The site on the ribosome assembly RNA-binding protein YhbY, from a Gammaproteobacteria bacterium, poses a problem of mixed chemistry. Its helices and loops set arginines and lysines among glutamates and hydrophobic side chains, and an antibody Fv must accommodate them all. Every structure and verdict here is a prediction, and none has been tested by experiment.

Target sequence: MPSTQPPQQQPQEKPNPREAKRMRAIGHKLHPLVIVGDKGASDAVLAELDRALTDHELIKVRVNLPREERVAELQRLKERSGAHIVQATGRVALLLRKARKPKAHLSNLLREF

Starting heavy and light chains: VH: EVQLQQSGAELVKPGASVKLSCTASGFTITDYFMHWVKQRPEKGLEWIGRIQVDKGEMKYDPKFQDKATITADTSSNTAYLQLSSLTSEDTAVYYCAGQEGLGLAYWGQGTTLTVSS VL: DIQMTQSPASLSASVGETVTITCRASGNIFIDLAWYQQKQGKSPQLLVYNIDSLVDGVPSRFSGSGSGTQYSLKINSLQPEDFGSYYCQHSFYAPRTFGGGTKLEIK

Here is the predicted structure of the unmutated complex.
Amino acid sequence: MPSTQPPQQQPQEKPNPREAKRMRAIGHKLHPLVIVGDKGASDAVLAELDRALTDHELIKVRVNLPREERVAELQRLKERSGAHIVQATGRVALLLRKARKPKAHLSNLLREF
Amino acid sequence: EVQLQQSGAELVKPGASVKLSCTASGFTITDYFMHWVKQRPEKGLEWIGRIQVDKGEMKYDPKFQDKATITADTSSNTAYLQLSSLTSEDTAVYYCAGQEGLGLAYWGQGTTLTVSS
Amino acid sequence: DIQMTQSPASLSASVGETVTITCRASGNIFIDLAWYQQKQGKSPQLLVYNIDSLVDGVPSRFSGSGSGTQYSLKINSLQPEDFGSYYCQHSFYAPRTFGGGTKLEIK
């Protein structure tokens, strides 16, 4: 029976320096997939973030908030999603949440560029 | 048990086309990238290209872009390599391979293609 | 396009010796390097992925290493079953080219 395991996330391991460099290179080629507006992430946006991380593992998000509020909102996104922040520059951030069984055809970590 | 079973040896004339097949068992190709690799004794392994089966999206080495067409049929769990305008340079063994992670983890047994006048 | 320069093209060694095969990439390939073994008359088999991760069942006498553009496969204490051809392959950029191969022969 494929894919009937209990819903739980594996402990997220921080990427080592080689992996992080690779992920930043991938991120340069990504467009923001999730956009957080000037009122922060709604529950709908958080659900969208969860689906995007589940499918793609590595995604770019745009946070349309002033700098001080962006730092807090990005921390909230991290806590609510369980993702690691690989890079944050300006209004965009690169978030990583590795899947236990990645979808090879969807993951941004498993395709060539 | 994962197995990639390739079609049998082919003997064809220059200028013809051929379509080689690779049927998977033990996994569903829709969830994978399927690759094709050429091997001539003097040239080693050459990556031809791959298909993302669920989207029908291909990438090719430019050397093969006008020579090779990769397709898949999800109902038969089979990937295909079509080679056109055959010349003696196309004489080789052709492998299909399934990608797991970043490596080509599953390999077919190879199909020998001979192009002879 | 990234080119993989693999050396040596052929190598003679005795059982029990340690050998090293190298690949140089023409550009940065991050961690996206694999090694394959092909025994005479057989299909290639994946040995090493992500530079230094061994496929389950591959003996620990095999080890991969490298960074940036320089990569190596080391085989300690060669065994009779290790003779054959070895290929590196990068996979971060398309096309996912192989190195030219190394034929490892018994001395």

Numbering is sequential along each chain, with no antibody scheme applied. Each round mutates the working design, the best so far, and is compared with it.

What happens when the starting design takes heavy-chain p.Asp31Phe and p.Arg50Tyr with light-chain p.Phe30Lys? The calculation strongly disfavors the set. No reliable pose emerges. Heavy-chain Arg50 had formed a salt bridge with target Glu112, which tyrosine cannot do. Light-chain Phe30 had rested against target Lys21, Arg22 and Ala25, where a lysine might be repelled.

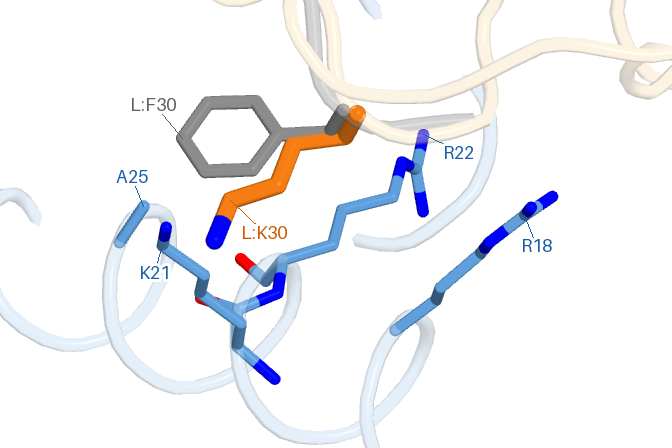
Light-chain p.Phe30Lys, overlaid on the earlier pose near target Lys21 and Arg22, with the old side chain gray, the new one orange and target residues blue. Dashes in these pictures mark polar contacts in a single prediction; the text goes by what most predictions agree on, which may be fewer bonds.

How do heavy-chain p.Phe33Leu and p.Gly101Glu fare with light-chain p.Arg96Tyr? They are heavily disfavored, and the complex cannot be placed with confidence. Heavy-chain Phe33 had lain against target Arg111, and light-chain Arg96 had paired with target Glu112. Losing either the aromatic face or the positive charge could be responsible.

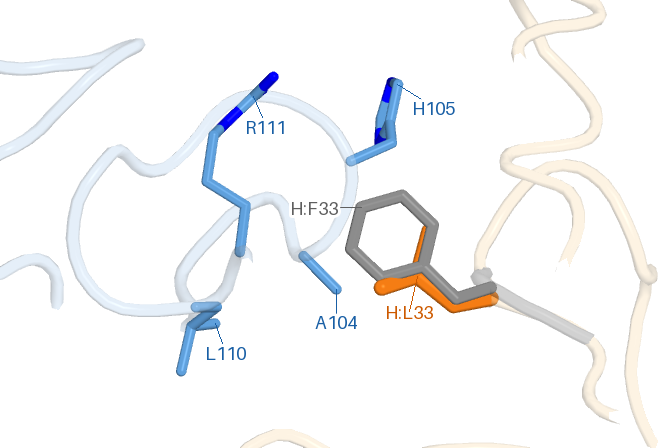
Heavy-chain p.Phe33Leu, overlaid on the earlier pose near target His105 and Arg111.

What follows from heavy-chain p.Gly101Thr with light-chain p.Ser53Lys and p.Ser91Thr? The calculation favors them, and all three enter the working design. Like their predecessors, the threonines only graze target Leu110 and Glu112, respectively, and light-chain Lys53 has no lasting contact. Heavy-chain Leu102 gains packing against target Arg111, but the contacts explain little else.

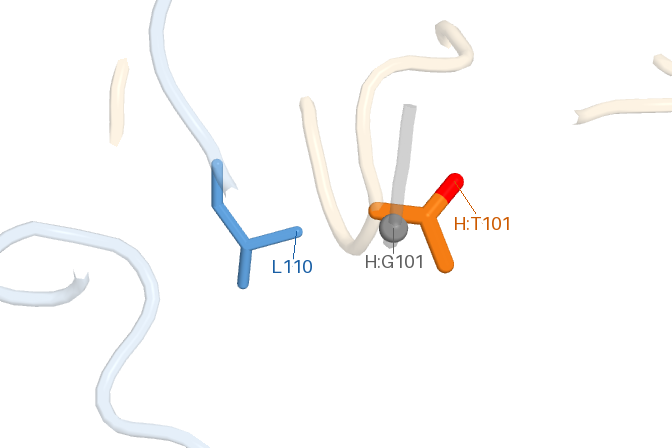
Heavy-chain p.Gly101Thr beside target Leu110.

How does heavy-chain p.Phe33Leu do alongside light-chain p.Asp32Leu and p.Arg96Met? This set is strongly disfavored and yields no dependable pose. Light-chain Asp32 and Arg96 had formed salt bridges with target Arg22 and Glu112, which neutral replacements cannot supply. The heavy-chain ring against target Arg111 also goes, so blame cannot be divided.

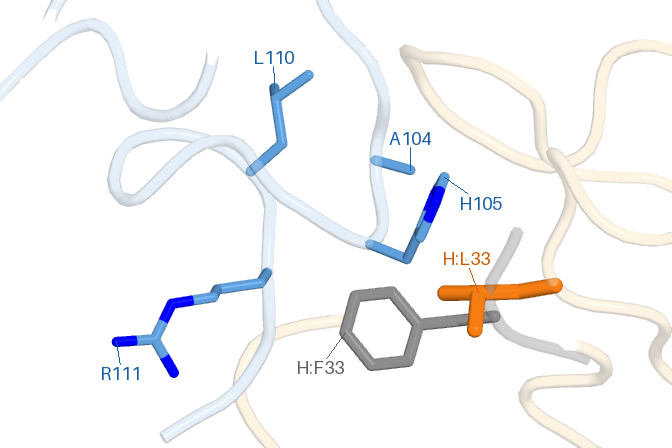
Heavy-chain p.Phe33Leu with target Leu110 and Arg111.

What comes of heavy-chain p.Leu102Phe with light-chain p.Ile31Val and p.Tyr93Arg? The calculation disfavors them by a wide margin. In CDR-H3, the phenylalanine keeps target Leu110 but exchanges Arg111 for Leu109. The shorter light-chain Val31 trades target Arg22 for Glu19, and light-chain Phe92 loses target Arg22 and Ile26. Packing around that arginine appears to loosen.

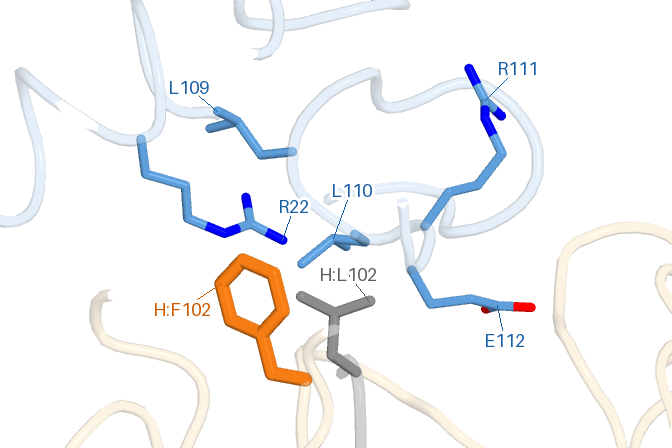
Heavy-chain p.Leu102Phe among target Leu109, Leu110 and Arg111.

Where do heavy-chain p.Gln52Glu and p.Glu100Phe lead with light-chain p.Tyr93Lys? They are favored and carried forward. The pose shifts, and heavy-chain Glu52 replaces a hydrogen bond to the backbone of target His105 with a salt bridge to Arg111. Heavy-chain Phe100 meets target Pro6 and Pro7, while heavy-chain Asp31 gains a salt bridge to target Lys103. Better charge pairing may outweigh the contacts lost, including heavy-chain Phe33 against target Arg111.

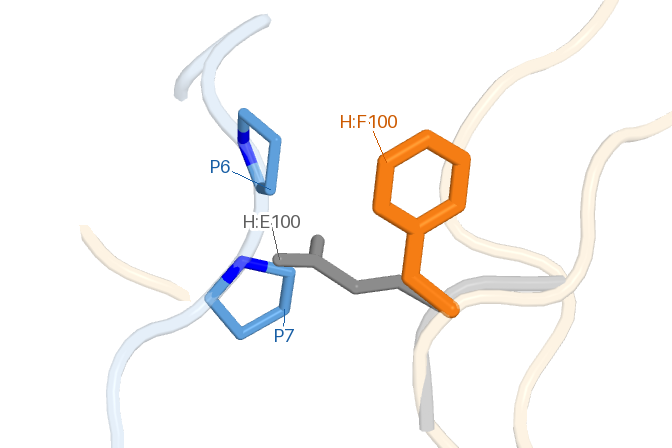
Heavy-chain p.Glu100Phe near target Pro6 and Pro7, with the old binder overlaid on the new pose.

What is the effect of heavy-chain p.Met58Lys and p.Leu104Met with light-chain p.Phe30Leu? The calculation is indifferent, so the working design stands. Neither heavy-chain position holds a target contact. Light-chain Leu30 gives up target Lys21 and Ala25 but keeps Arg22 and Phe113, suggesting that a ring is dispensable here.

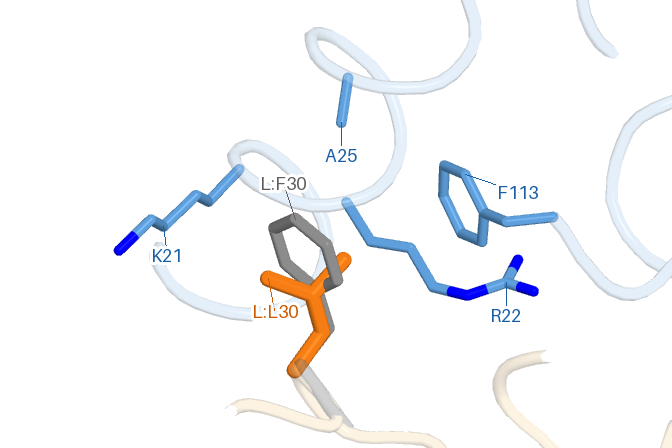
Light-chain p.Phe30Leu with target Lys21, Arg22, Ala25 and Phe113.

How are heavy-chain p.Phe100Tyr and p.Leu102Phe received with light-chain p.Asp52Ser? They are sharply disfavored, leaving no trustworthy pose. Serine cannot maintain the salt bridge from light-chain Asp52 to target Arg18. The heavy-chain mutations add a hydroxyl by the target prolines and bulk by target Leu110, and either might also interfere.

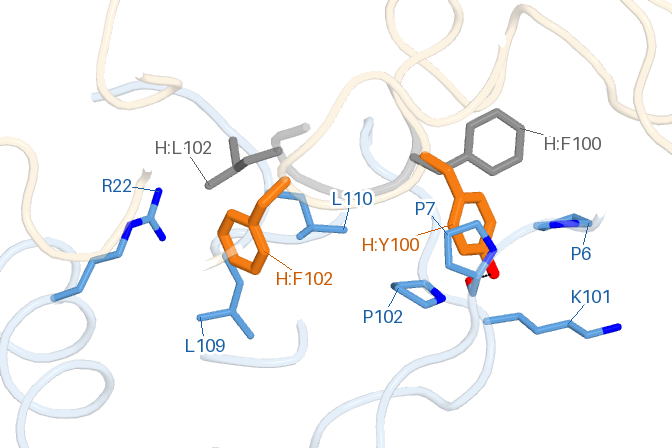
Heavy-chain p.Leu102Phe and p.Phe100Tyr near target Pro6, Pro7 and Leu110.

What about heavy-chain p.Thr30Ser, p.Glu52Asp and p.Leu102Trp? The calculation strongly disfavors this trio. Heavy-chain Asp52 preserves the salt bridge to target Arg111, but heavy-chain Trp102 merely brushes target Gln9 and Leu110, where leucine had fitted against Leu110 and Arg111. The larger side chain may be unable to settle there.

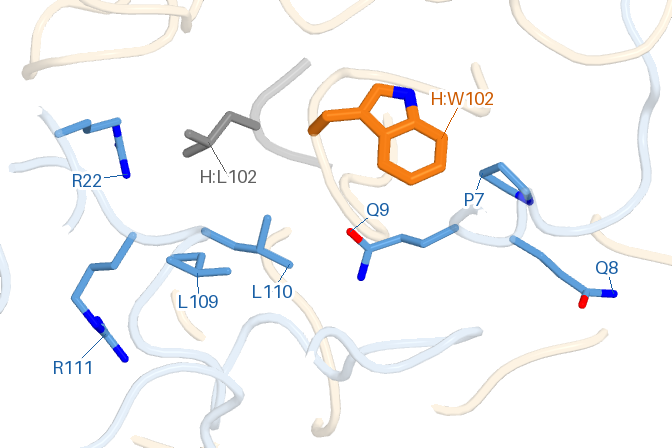
Heavy-chain p.Leu102Trp near target Gln9, Leu110 and Arg111.

What results from heavy-chain p.Ala105Asp with light-chain p.Phe30Leu and p.Val55Ala? The set is favored and joins the working design. Light-chain Leu30 lies against target Lys21, Arg22 and Phe113, while the other two new residues make no stable contact. Heavy-chain Tyr32 gains target Lys103 as contacts with target Thr4, Gln5 and Pro6 fall away. Since the leucine also appeared in a neutral round, it cannot simply take the credit.

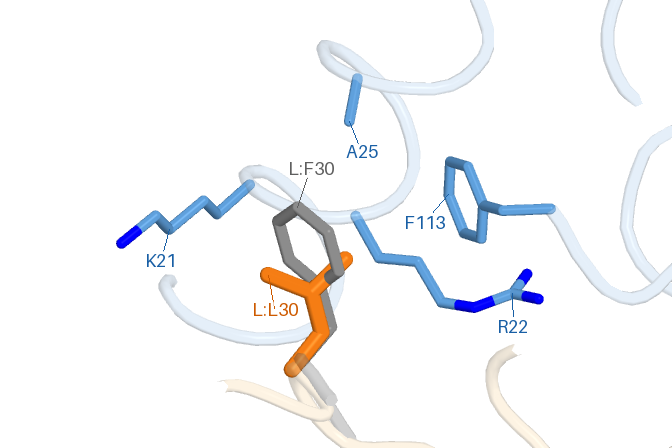
Light-chain p.Phe30Leu beside target Lys21, Arg22 and Phe113.

How do heavy-chain p.Asp31Leu and p.Thr101Gln perform with light-chain p.Leu30Ala? They are heavily disfavored by the calculation. Heavy-chain Leu31 retains backbone hydrogen bonds to target Ala104 and His105 but forfeits the Lys103 salt bridge. Light-chain Ala30 scarcely reaches target Arg22 and loses Lys21 and Phe113. Both lost charge and lost bulk plausibly contribute.

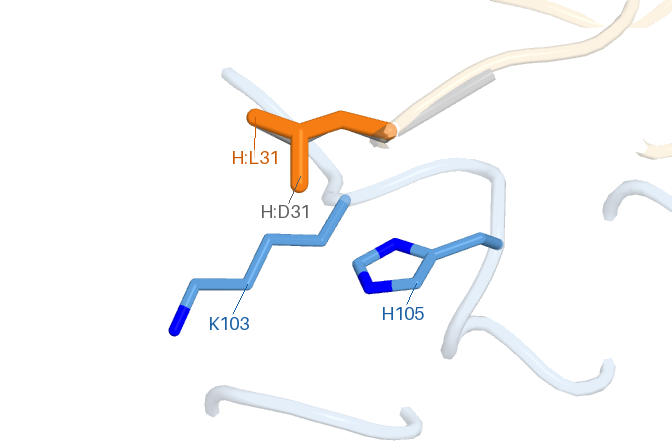
Heavy-chain p.Asp31Leu beside target Lys103 and His105.

What do heavy-chain p.Glu52Gln and p.Leu102Val bring with light-chain p.Arg96Tyr? The calculation disfavors them severely and finds no convincing pose. The charges that paired with target Arg111 and Glu112 are both removed, and valine shortens the side chain serving target Leu110. Glutamine did support a pose in the starting design, so it seems unlikely to be the sole cause.

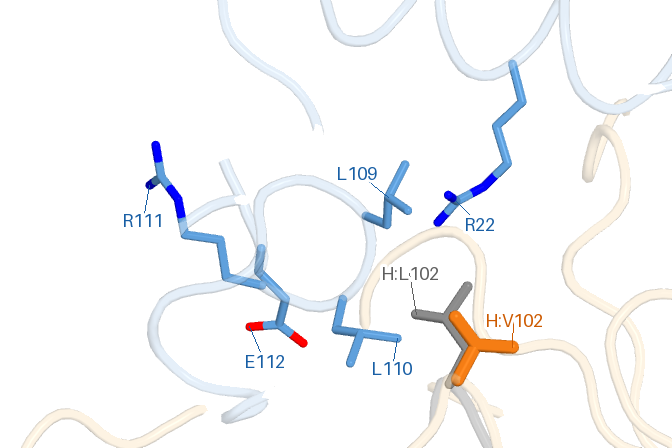
Heavy-chain p.Leu102Val near target Leu110 and Arg111.

How does heavy-chain p.Asp54Glu fare with light-chain p.Ile51Ala and p.Lys93Tyr? They are neither favored nor disfavored, and are not kept. Heavy-chain Glu54 reproduces the hydrogen bond and packing with target His105. Both light-chain positions had only glancing contacts, which may explain the tolerance.

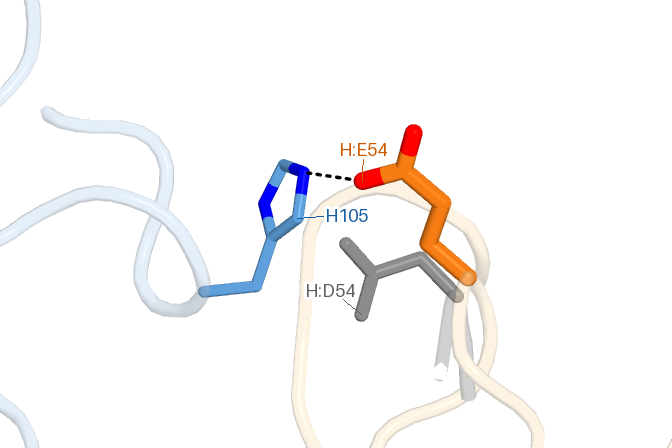
Heavy-chain p.Asp54Glu beside target His105.

What happens with heavy-chain p.Asp54Gly, p.Phe100Asn and p.Leu104Met? The combination is disfavored. Glycine has no side chain to hydrogen-bond with target His105, and heavy-chain Asp31 loses its salt bridge to target Lys103. A new hydrogen bond from heavy-chain Asn100 to the backbone of target Pro102 apparently fails to compensate.

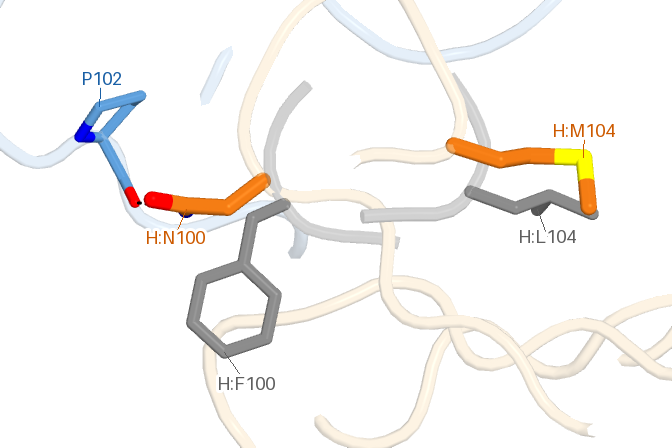
Heavy-chain p.Phe100Asn and p.Leu104Met, with target Pro102.

Where do heavy-chain p.Leu104Met and p.Asp105Ala with light-chain p.Thr91His leave the design? The calculation disfavors them. Neither heavy-chain position engages the target, and light-chain His91 skims target Glu112 just as threonine did. Heavy-chain Leu102 loses target Arg111, but the contacts offer no clear explanation.

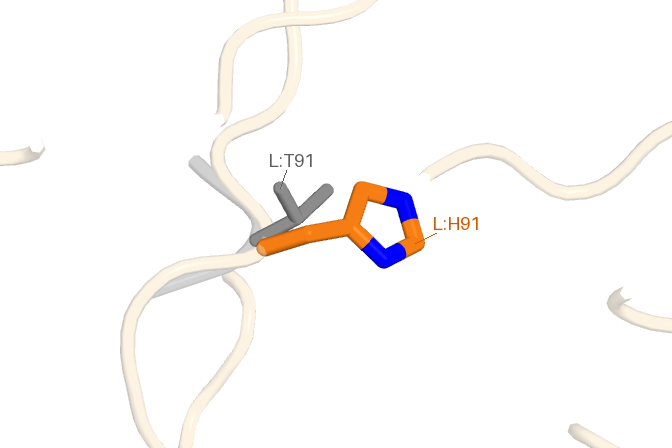
Light-chain p.Thr91His, with no target residue near enough to draw.

What is the verdict on heavy-chain p.Asp54Arg and p.Leu102Tyr with light-chain p.Ile51Ser? They are disfavored. Heavy-chain Arg54 still bonds to target His105, and light-chain Ser51 adds a hydrogen bond to target Arg18. Heavy-chain Tyr102 keeps target Leu110 and reaches Arg22 and Leu109, but loses Arg111. That loss, or extra positive charge facing a basic loop, could be the cost.

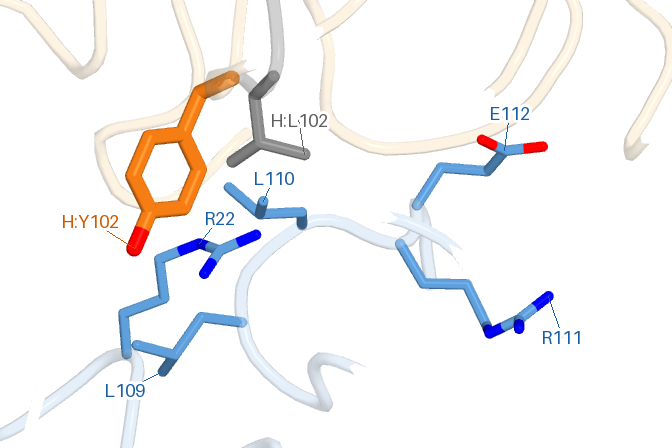
Heavy-chain p.Leu102Tyr among target Arg22, Leu109, Leu110 and Arg111.

How do heavy-chain p.Asp54Arg and p.Thr101Trp do with light-chain p.Ile31Asp? The calculation strongly disfavors them. Heavy-chain Trp101 spreads over target Pro7, Gln8, Gln9 and Leu110. However, light-chain Asp31 keeps only target Arg18, losing Glu19 and Arg22, and light-chain Leu30 also leaves Arg22. The new packing seems a poor exchange for the hold on the helix.

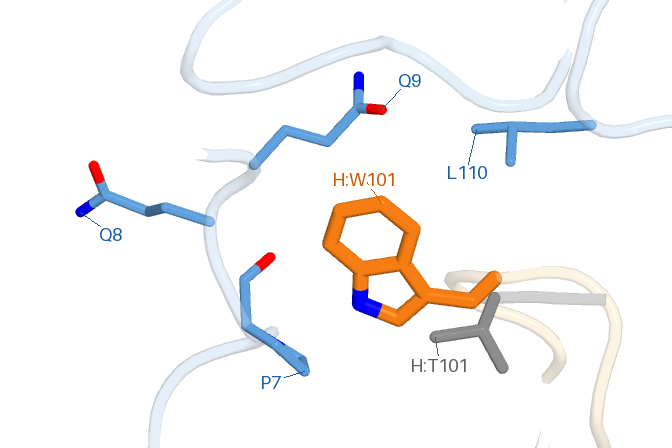
Heavy-chain p.Thr101Trp near target Pro7, Gln8, Gln9 and Leu110, with the old binder overlaid on the new pose.

The best design is the one reached in round ten, which the calculation strongly favors over the start and models with confidence. It carries heavy-chain p.Gln52Glu, p.Glu100Phe, p.Gly101Thr and p.Ala105Asp, with light-chain p.Phe30Leu, p.Ser53Lys, p.Ser91Thr, p.Tyr93Lys and p.Val55Ala. In its model, light-chain Lys53 forms a salt bridge with target Glu19.

Final heavy and light chains: VH: EVQLQQSGAELVKPGASVKLSCTASGFTITDYFMHWVKQRPEKGLEWIGRIEVDKGEMKYDPKFQDKATITADTSSNTAYLQLSSLTSEDTAVYYCAGQFTLGLDYWGQGTTLTVSS VL: DIQMTQSPASLSASVGETVTITCRASGNILIDLAWYQQKQGKSPQLLVYNIDKLADGVPSRFSGSGSGTQYSLKINSLQPEDFGSYYCQHTFKAPRTFGGGTKLEIK

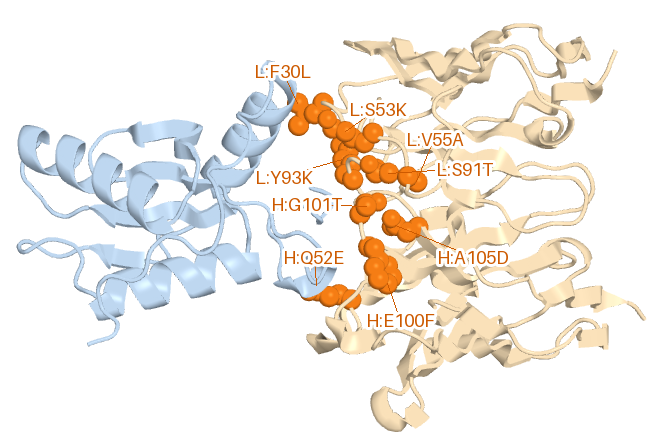
The final complex, with the target pale blue, the binder pale orange and side chains that differ from the start as orange spheres.

What does this target want from a binder? Because mutations came in groups, individual roles remain inferences, but the predictions favor charges matched residue by residue. Acidic side chains at heavy-chain 31 and 52 and light-chain 32 meet target Lys103, Arg111 and Arg22. Arginines at heavy-chain 50 and light-chain 96 meet target Glu112, and an acid at heavy-chain 54 hydrogen-bonds to target His105.

For packing, the predictions favor phenylalanine at heavy-chain 33 and leucine at heavy-chain 102, against the target loop that carries Leu110 and Arg111. Leucine or phenylalanine at light-chain 30 and isoleucine at light-chain 31 cover the helix around target Arg22, while light-chain Phe92 holds target Phe113. The changes to avoid are removing the paired charges, making heavy-chain Leu102 aromatic or shorter, and trimming the hydrophobic side chains of CDR-L1 below the size of leucine.